# Reading an antibody interface on a Methanobacteriaceae plasmid stabilization protein

The surface covered by this antibody Fv, on a plasmid stabilization protein from Methanobacteriaceae, is a patch of strands bearing aromatic and acidic side chains, bordered by loops rich in charged residues. Every structure here was predicted, and effects on binding were computed from those models rather than measured.

Target: MNYKLFEHDKAKKFFKKHEKNKKLLLRINKEYKNILKNPFNSAYKELNSVKCPKCHRARVGNYRIIFYISERKGFIEIIDIIPRKDDYKLF

Starting Fv: VH: QVQLVQSGAEVKKPGASVKVSCKGSGYTFKDSEMHWVRQAPGQRLEWIGEIYIQFDITKYNQKFKGRVTLTVDISASTAYMELSSLRSEDTAVYYCARVALYSDEQIWGQGTLVTVSS VL: DVVMTQSPLSLPVTPGEPASISCRSSQSLLRKNGSHELNWYLQKPGQSPQLLIYGASNRFSGVPDRFSGSGSGTDFTLKISRVEAEDVGVYYCMQSTHDPPTFGQGTKVEIK

This is the structural model for those sequences.
């Protein structure tokens, strides 16, 4: 299934904040493509979060990409990109 | 407290339009979907459509395509459903329901009776 | 559209007795993630629908333990272990695995 990608404002703010770190942003964009290609990869574990129990995570270095998959509507939303140590601060 | 409050009952003639409002409070309006469902007298529930508010992503039941429009006013925390070219068979109670995208949370409005009579 | 068929359509019960409602879909409701998008609702007289069960088997917050959901694929069941007077109303199953989301006909549960 071909998914459309949407970015939440939090993810857009991350790109703006780190705009001078081109290597990091290229790695994140590459992982976006990997997520779109196979969003159900077993490496994308569900987030242990009360506020986002349906969310998934993908690791990129010291960061995690938090995303949601809508199978029925055919989209993936990138919700946030957070440091790995901050998982419990989601939402 | 999470609430959805809908506009009052409407009486319309065939061929007219109706616009039902649904005002949300007690939650982050943008981070959810608003669904619209109707129930004609003695009939099952029928899904009309949904809008994911953050990105203005709409999806309509094909049965209503061309006659229904879903919109939002984010600053007023209010969703709208407009149904045009009304027929007597559109007489129903119309519900809005807030559906959390990322979790299982769900809240329903009180319903709005729309009566279409000649 | 996916057709949702409930059985029975009318279910008279005596308080304290168990009740069981069947819901069958014309297509499998299994998602690629292994879950089923199958909900149960209760609509009490004069009220809007209220969610009881989501994902076929998960009780919604505040729903009493006497309600349980089960099933997979195309066959789903709602059970009430001990019916109480406040449980009267019409029960609907709803699928949202496939477009459009669709509801069953409803099962009217009433005392007697």
């Amino acid at each position: 299934m071909n998914y459309k990608l949407f970015e939440h404002d939090k993810a857009k703010k991350f790109f703006k904040k780190h705009e001078k770190n081109k290597k990091l942003l290229l790695r994140i964009n590459k992982e976006y493509k990997n997520i779109l290609k196979n969003p159900f990869n077993s490496a994308y574990k569900e987030l242990n979060s009360v506020k986002c129990p349906k969310c998934h995570r993908a690791r990129v270095g010291n960061y995690r990409i938090i995303f949601y998959i809508s199978e029925r509507k055919g989209f993936i939303e990138i919700i946030d990109i957070i440091p790995r140590k901050d998982d419990y601060k989601l939402f | 407290q999470v609430q959805l409050v809908q506009s009052g009952a409407e009486v319309k003639k065939p061929g007219a339009s109706v616009k039902v409002s649904c005002k949300g409070s007690g939650y982050t309006f943008k981070d959810s979907e608003m669904h619209w469902v109707r129930q004609a007298p003695g009939q099952r529930l029928e899904w009309i459509g949904e809008i994911y508010i953050q990105f203005d992503i709409t999806k309509y039941n094909q049965k209503f395509k061309g006659r229904v429009t879903l919109t939002v006013d984010i600053s007023a925390s209010t969703a709208y459903m407009e149904l045009s070219s009304l027929r007597s068979e559109d007489t129903a109670v119309y519900y809005c329901a807030r559906v959390a995208l990322y979790s299982d949370e769900q809240i329903w409005g009180q319903g709005t009776l729309v009566t279409v009579s000649s | 559209d996916v057709v949702m068929t409930q059985s029975p359509l009318s279910l008279p019960v005596t308080p304290g007795e168990p009740a069981s409602i069947s819901c069958r879909s014309s297509q499998s409701l299994l998602r690629k993630n292994g879950s089923h998008e199958l909900n149960w609702y209760l609509q009490k007289p004069g009220q809007s629908p209220q969610l009881l069960i989501y994902g076929a088997s998960n009780r919604f917050s505040g729903v009493p333990d006497r309600f349980s959901g089960s099933g997979s694929g195309t066959d789903f069941t709602l059970k009430i272990s001990r019916v109480e007077a406040e449980d009267v109303g019409v029960y609907y199953c709803m699928q949202s695995t496939h477009d459009p989301p669709t509801f069953g006909q409803g099962t009217k549960v009433e005392i007697k």

HC and LC mark the antibody's heavy and light chains, and residues without a chain label belong to the target. Numbering runs sequentially along each chain. Each variant was built on and compared with the reference, the best design up to that point.

## 1. HC F55Y and LC N33T

HC Phe55, in CDR-H2, lay against Phe6, Glu7 and Glu77, while LC Asn33, in CDR-L1, rested on Phe40. Predicted affinity rose, and this variant became the reference.

HC Tyr55 kept the packing and added hydrogen bonds to Glu77 and the backbone of Glu7 and His8. LC Thr33 reached His56 as well as Phe40, and its backbone bonded to Glu71. The tyrosine hydroxyl plausibly suited its polar surroundings, though either substitution could have supplied the gain.

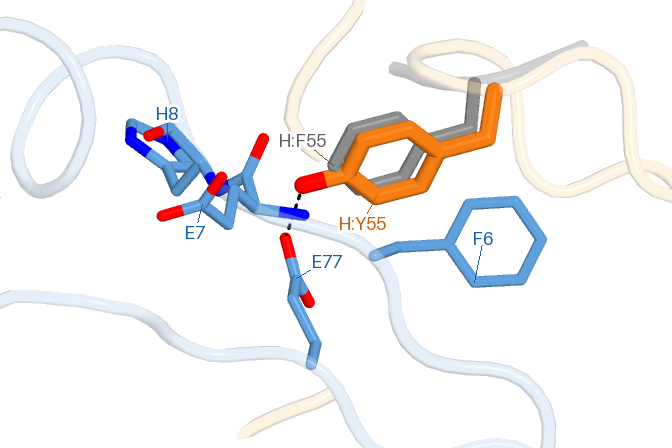
HC F55Y, with the old side chain gray, the new one orange, and target Phe6, Glu7, His8 and Glu77 blue. Only one of the repeated predictions is pictured each time, with dashes for its possible hydrogen bonds; the discussion ignores those that don't recur across predictions.

## 2. HC Y55W

Tryptophan replaced HC Tyr55, which was bonded to Glu7, His8 and Glu77. The variant was predicted to bind more weakly.

The indole retained the packing and a bond to Glu77 but lost the bonds to the target backbone. Placement of the polar group probably mattered more here than ring size.

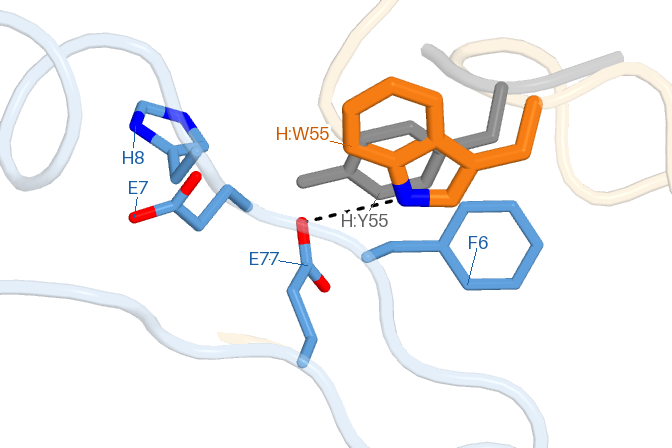
HC Y55W beside target Phe6, Glu7, His8 and Glu77.

## 3. LC R31L

In CDR-L1, LC Arg31 lay along Glu71, formed a salt bridge with it and hydrogen-bonded to the Ile69 backbone. Leucine left predicted binding essentially unchanged, so the reference stayed.

Only the packing against Glu71 survived. The arginine's polar contacts apparently added little net benefit, as often happens where water competes for them.

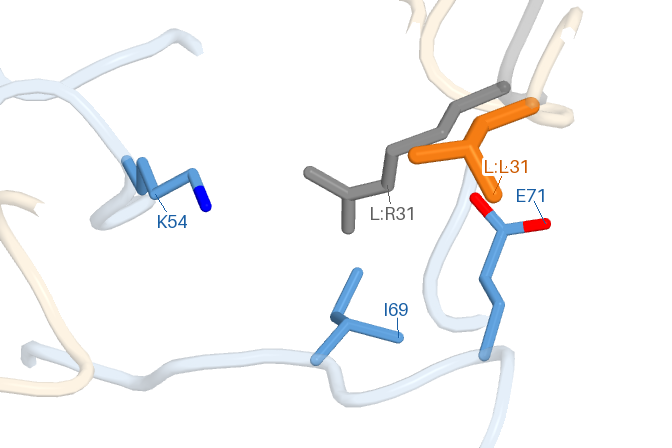
LC R31L with target Lys54, Ile69 and Glu71.

## 4. HC H35E and LC H98Q

HC His35 in CDR-H1 and LC His98 in CDR-L3 each just grazed Arg72. Replacing both reduced predicted binding.

HC Glu35 found no lasting partner, and LC Gln98 remained marginal. Elsewhere CDR-H3 gained contacts with Lys51 and Cys52, while some packing on Phe75 and Glu77 disappeared. One or both histidines may have helped position the binding loops.

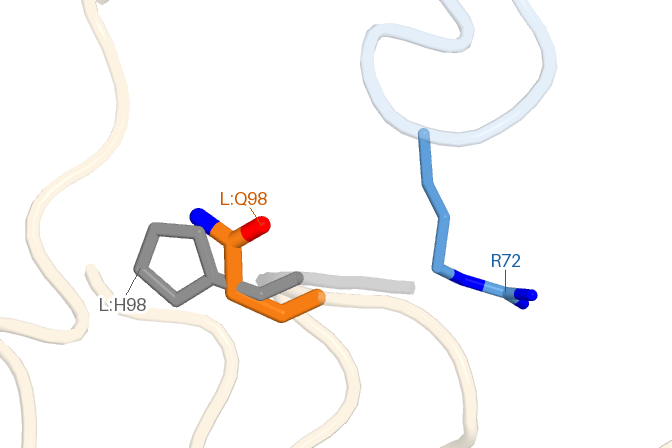
LC H98Q next to target Arg72.

## 5. HC Q54N, LC R31H and LC P101E

HC Gln54 in CDR-H2 brushed Asp9, LC Arg31 engaged Ile69 and Glu71, and LC Pro101 in CDR-L3 sat against Arg72. Predicted affinity fell sharply.

The complex could not be modelled reliably, so no contacts explain the drop. Since LC position 31 had tolerated leucine, losing the loop-stiffening proline is a reasonable but unproven suspect.

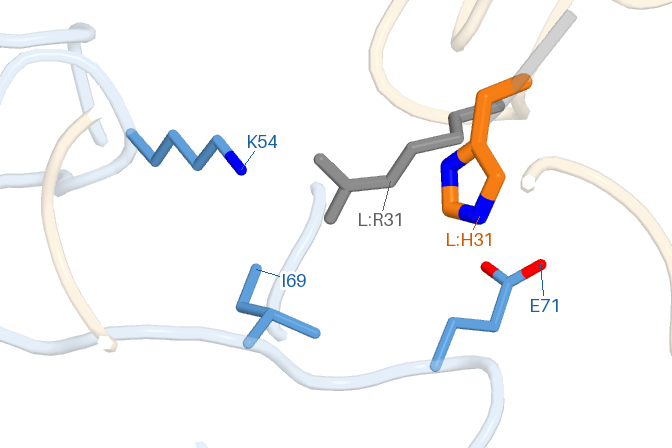
LC R31H with target Lys54, Ile69 and Glu71.

## 6. HC Y52F

HC Tyr52, in CDR-H2, contacted Phe75 and Glu77 and hydrogen-bonded to the latter. The phenylalanine variant underperformed in silico.

The ring stayed on Phe75 but lost Glu77 entirely, and neighboring HC Tyr55 no longer packed against Glu7. Removing the hydroxyl probably hurt because nothing took over the contact with Glu77.

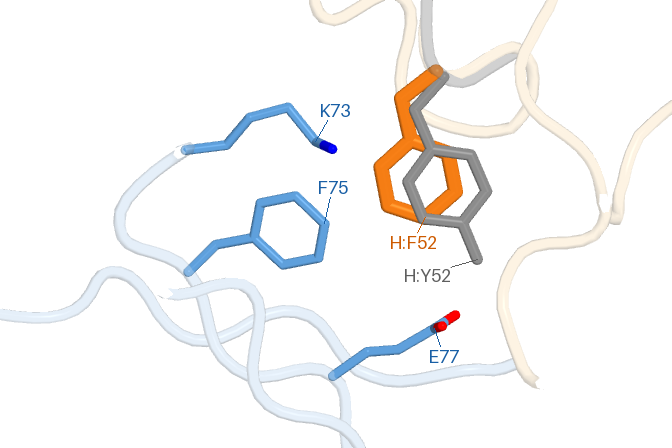
HC Y52F near target Lys73, Phe75 and Glu77.

## 7. HC Y55W, HC Y102W and LC R31L

HC Tyr102, in CDR-H3, nestled among Cys52, Cys55, Tyr68, Glu77, Ile79 and Phe91, with a hydrogen bond to Glu77. HC Tyr55 held the backbone of Glu7 and His8, and LC Arg31 paired with Glu71. The combination was predicted to bind worse.

HC Trp55 again lacked the bonds to the backbone, and LC Leu31 the salt bridge. HC Trp102 exchanged Phe91 for His8 and made a backbone-to-backbone bond with Lys54. Given variant 2, HC Y55W could account for the decline.

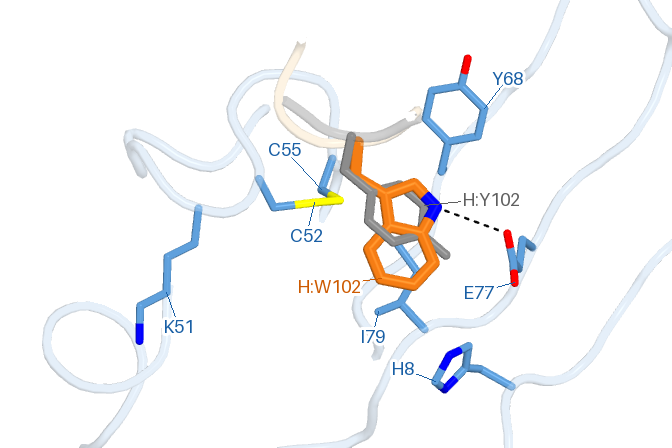
HC Y102W among target His8, Cys52, Cys55, Tyr68, Glu77 and Ile79.

## 8. HC Y102R and LC H98T

HC Tyr102 covered the largely nonpolar patch around Tyr68 and Ile79, whereas LC His98 scarcely reached Arg72. With both replaced, predicted affinity fell.

HC Arg102 formed a salt bridge with Glu77 but stopped packing against it and Phe91, and LC Thr98 stayed peripheral. A flexible, charged side chain may be a poor substitute for a ring here, although the LC substitution could have contributed.

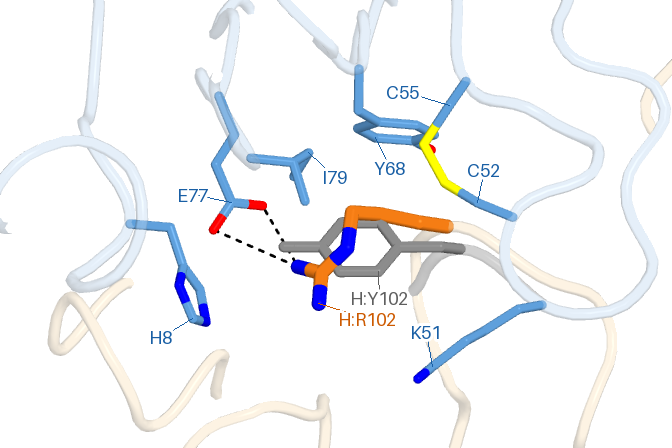
HC Y102R facing target Cys52, Cys55, Tyr68, Glu77 and Ile79.

## 9. HC I57W and HC S103E

HC Ile57 in CDR-H2 leaned on Phe6 and Phe75, and HC Ser103 in CDR-H3 on Pro53. Predicted binding was about the same, and neither substitution was kept.

HC Trp57 extended its packing to Lys73, while HC Glu103 left Pro53 and only skimmed Lys51. Gains and losses may have cancelled, or both positions may be tolerant.

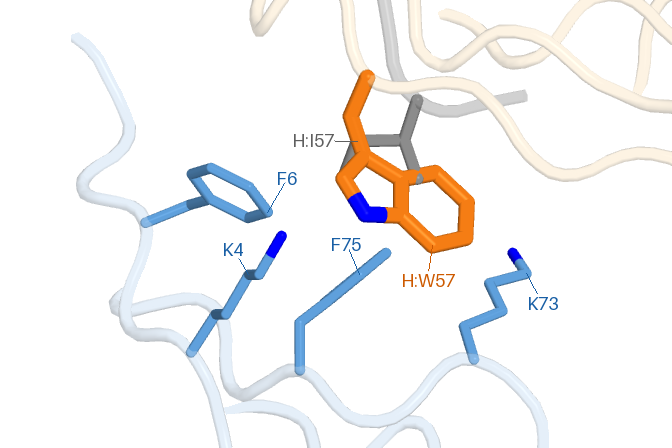
HC I57W with target Lys4, Phe6, Lys73 and Phe75.

## 10. HC Y52F and LC T33P

HC Tyr52 bonded to Glu77, while LC Thr33 touched Phe40 and His56 and bonded to Glu71 through its backbone. This variant was predicted to bind far more weakly.

No trustworthy binding arrangement emerged. HC Y52F alone had cost less, suggesting an added penalty from proline, which restricts loop shape and has no backbone NH to donate.

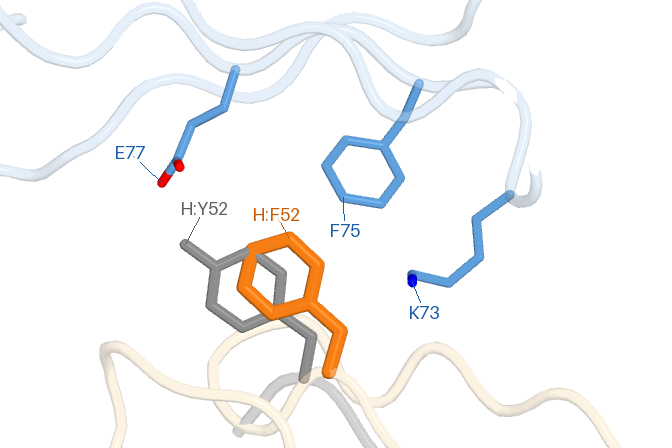
HC Y52F alongside target Lys73, Phe75 and Glu77.

## 11. HC Y52W and HC I57W

Between them, HC Tyr52 and HC Ile57 covered Phe6, Phe75 and Glu77. Tryptophan at both positions left predicted affinity roughly level, and the reference stood.

HC Trp52 lost the hydrogen bond but, unlike phenylalanine, still packed against Glu77 and also reached Phe6. HC Trp57 traded Phe75 for Lys73. Broader packing may have compensated for the missing bond.

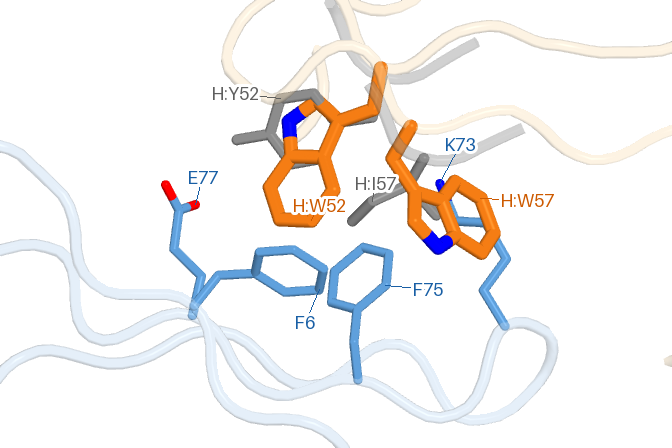
HC Y52W and HC I57W with target Phe6, Lys73, Phe75 and Glu77.

## 12. HC Y102P, LC T97S and LC D99L

HC Tyr102 occupied the patch around Tyr68. In CDR-L3, LC Asp99 formed a salt bridge with Arg72, which LC Thr97 touched only lightly. Predicted binding was reduced.

HC Pro102 retained Cys52, Cys55 and Ile79 but lost Tyr68, Glu77 and Phe91, and LC Leu99 hardly met Arg72. The lost aromatic surface and the lost charge pair are both plausible causes.

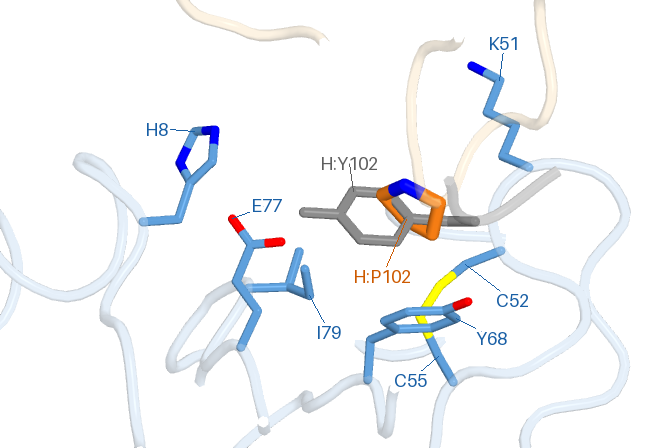
HC Y102P near target Cys52, Cys55, Tyr68, Glu77 and Ile79.

## 13. HC Y102W

Here only HC Tyr102 changed, at its site between the cysteines, Tyr68, Glu77, Ile79 and Phe91. The variant outperformed the reference in silico and replaced it.

HC Trp102 gave up Phe91, reached His8, kept a hydrogen bond to Glu77 and bonded backbone to backbone with Lys54. The broader ring probably fitted this patch better, a benefit that its companion substitutions apparently masked in variant 7.

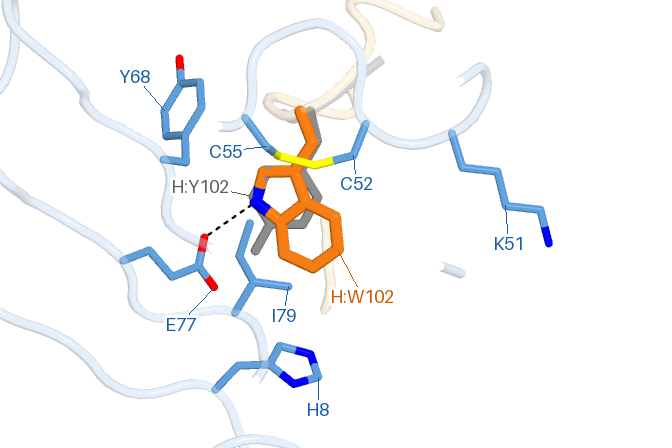
HC Y102W with target His8, Cys52, Cys55, Tyr68, Glu77 and Ile79.

## 14. HC E50I, LC R31S and LC D99F

All three original residues made salt bridges: HC Glu50 in CDR-H2 with Arg72 and Lys73, LC Arg31 with Glu71, and LC Asp99 with Arg72. Predicted affinity fell steeply.

The model was too uncertain for its contacts to be read. Because the Glu71 bridge had been dispensable, the likelier problem was replacing the acidic partners of Arg72 and Lys73 with hydrophobic groups.

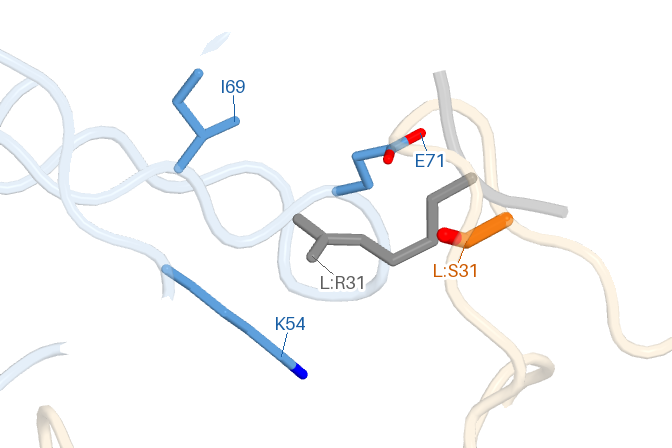
LC R31S beside target Lys54, Ile69 and Glu71.

## 15. HC A100H, HC D104A and LC R31K

In CDR-H3, HC Ala100 had no stable target contact and HC Asp104 formed a salt bridge with Lys54. LC Arg31 held Ile69 and Glu71 but sat near the like charge of Lys54. The variant was predicted to bind more tightly and became the reference.

HC His100 made no lasting contact, HC Ala104 grazed Pro53 and Lys54, and LC Lys31 merely packed against Glu71. Framework residue LC Tyr54 gained contact with Pro53, while HC Trp102 lost its bond to Glu77. Eased repulsion or the new packing may have helped, but the contacts do not clearly explain the gain.

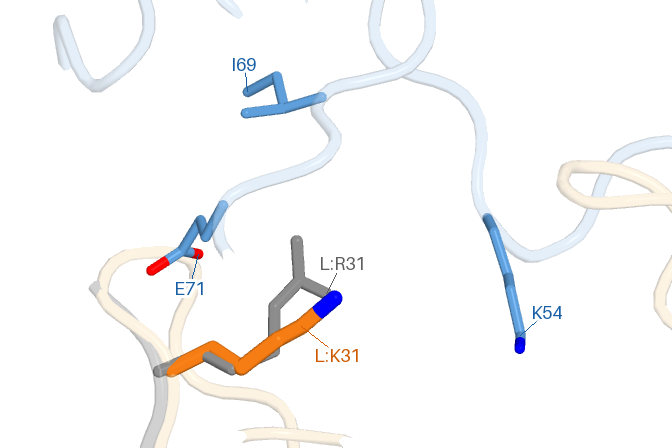
LC R31K near target Lys54, Ile69 and Glu71.

## The best design and what the predictions favor

Variant 15 ranked highest and was predicted to bind far better than the start, with a confidently modelled interface. It carried HC F55Y, A100H, Y102W and D104A, plus LC R31K and N33T.

Final Fv: VH: QVQLVQSGAEVKKPGASVKVSCKGSGYTFKDSEMHWVRQAPGQRLEWIGEIYIQYDITKYNQKFKGRVTLTVDISASTAYMELSSLRSEDTAVYYCARVHLWSAEQIWGQGTLVTVSS VL: DVVMTQSPLSLPVTPGEPASISCRSSQSLLKKTGSHELNWYLQKPGQSPQLLIYGASNRFSGVPDRFSGSGSGTDFTLKISRVEAEDVGVYYCMQSTHDPPTFGQGTKVEIK

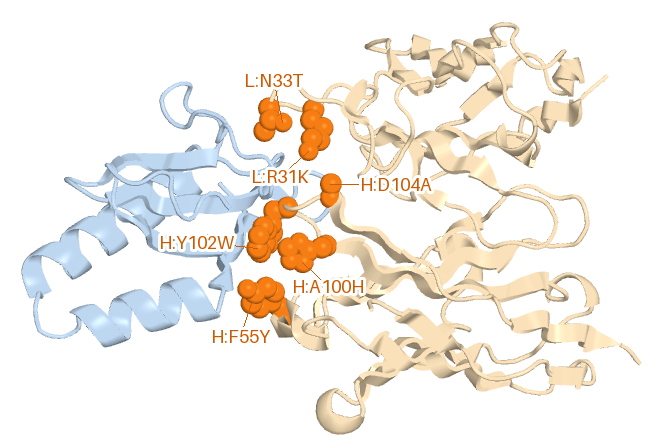
The final complex, with the target pale blue, the antibody pale orange and side chains that differ from the start as orange spheres.

Over the strands, the predictions favored aromatic residues with a polar group: tyrosine at HC 55 to reach the Glu7 and His8 backbone, tyrosine at HC 52 to engage Glu77, and tryptophan at HC 102 against the cysteines, Tyr68 and Ile79. Around Arg72 and Lys73, the best design retained the acidic HC Glu33, HC Glu50 and LC Asp99, while LC Thr33 met Phe40, His56 and Glu71. LC 31 and HC 57 appeared more permissive.

The predictions argued against tryptophan at HC 55 and phenylalanine at HC 52. On the weaker evidence of combined substitutions, they also disfavored arginine or proline at HC 102, proline at LC 33, glutamate at HC 35 or LC 101, and hydrophobic replacements for the acids facing Arg72 and Lys73.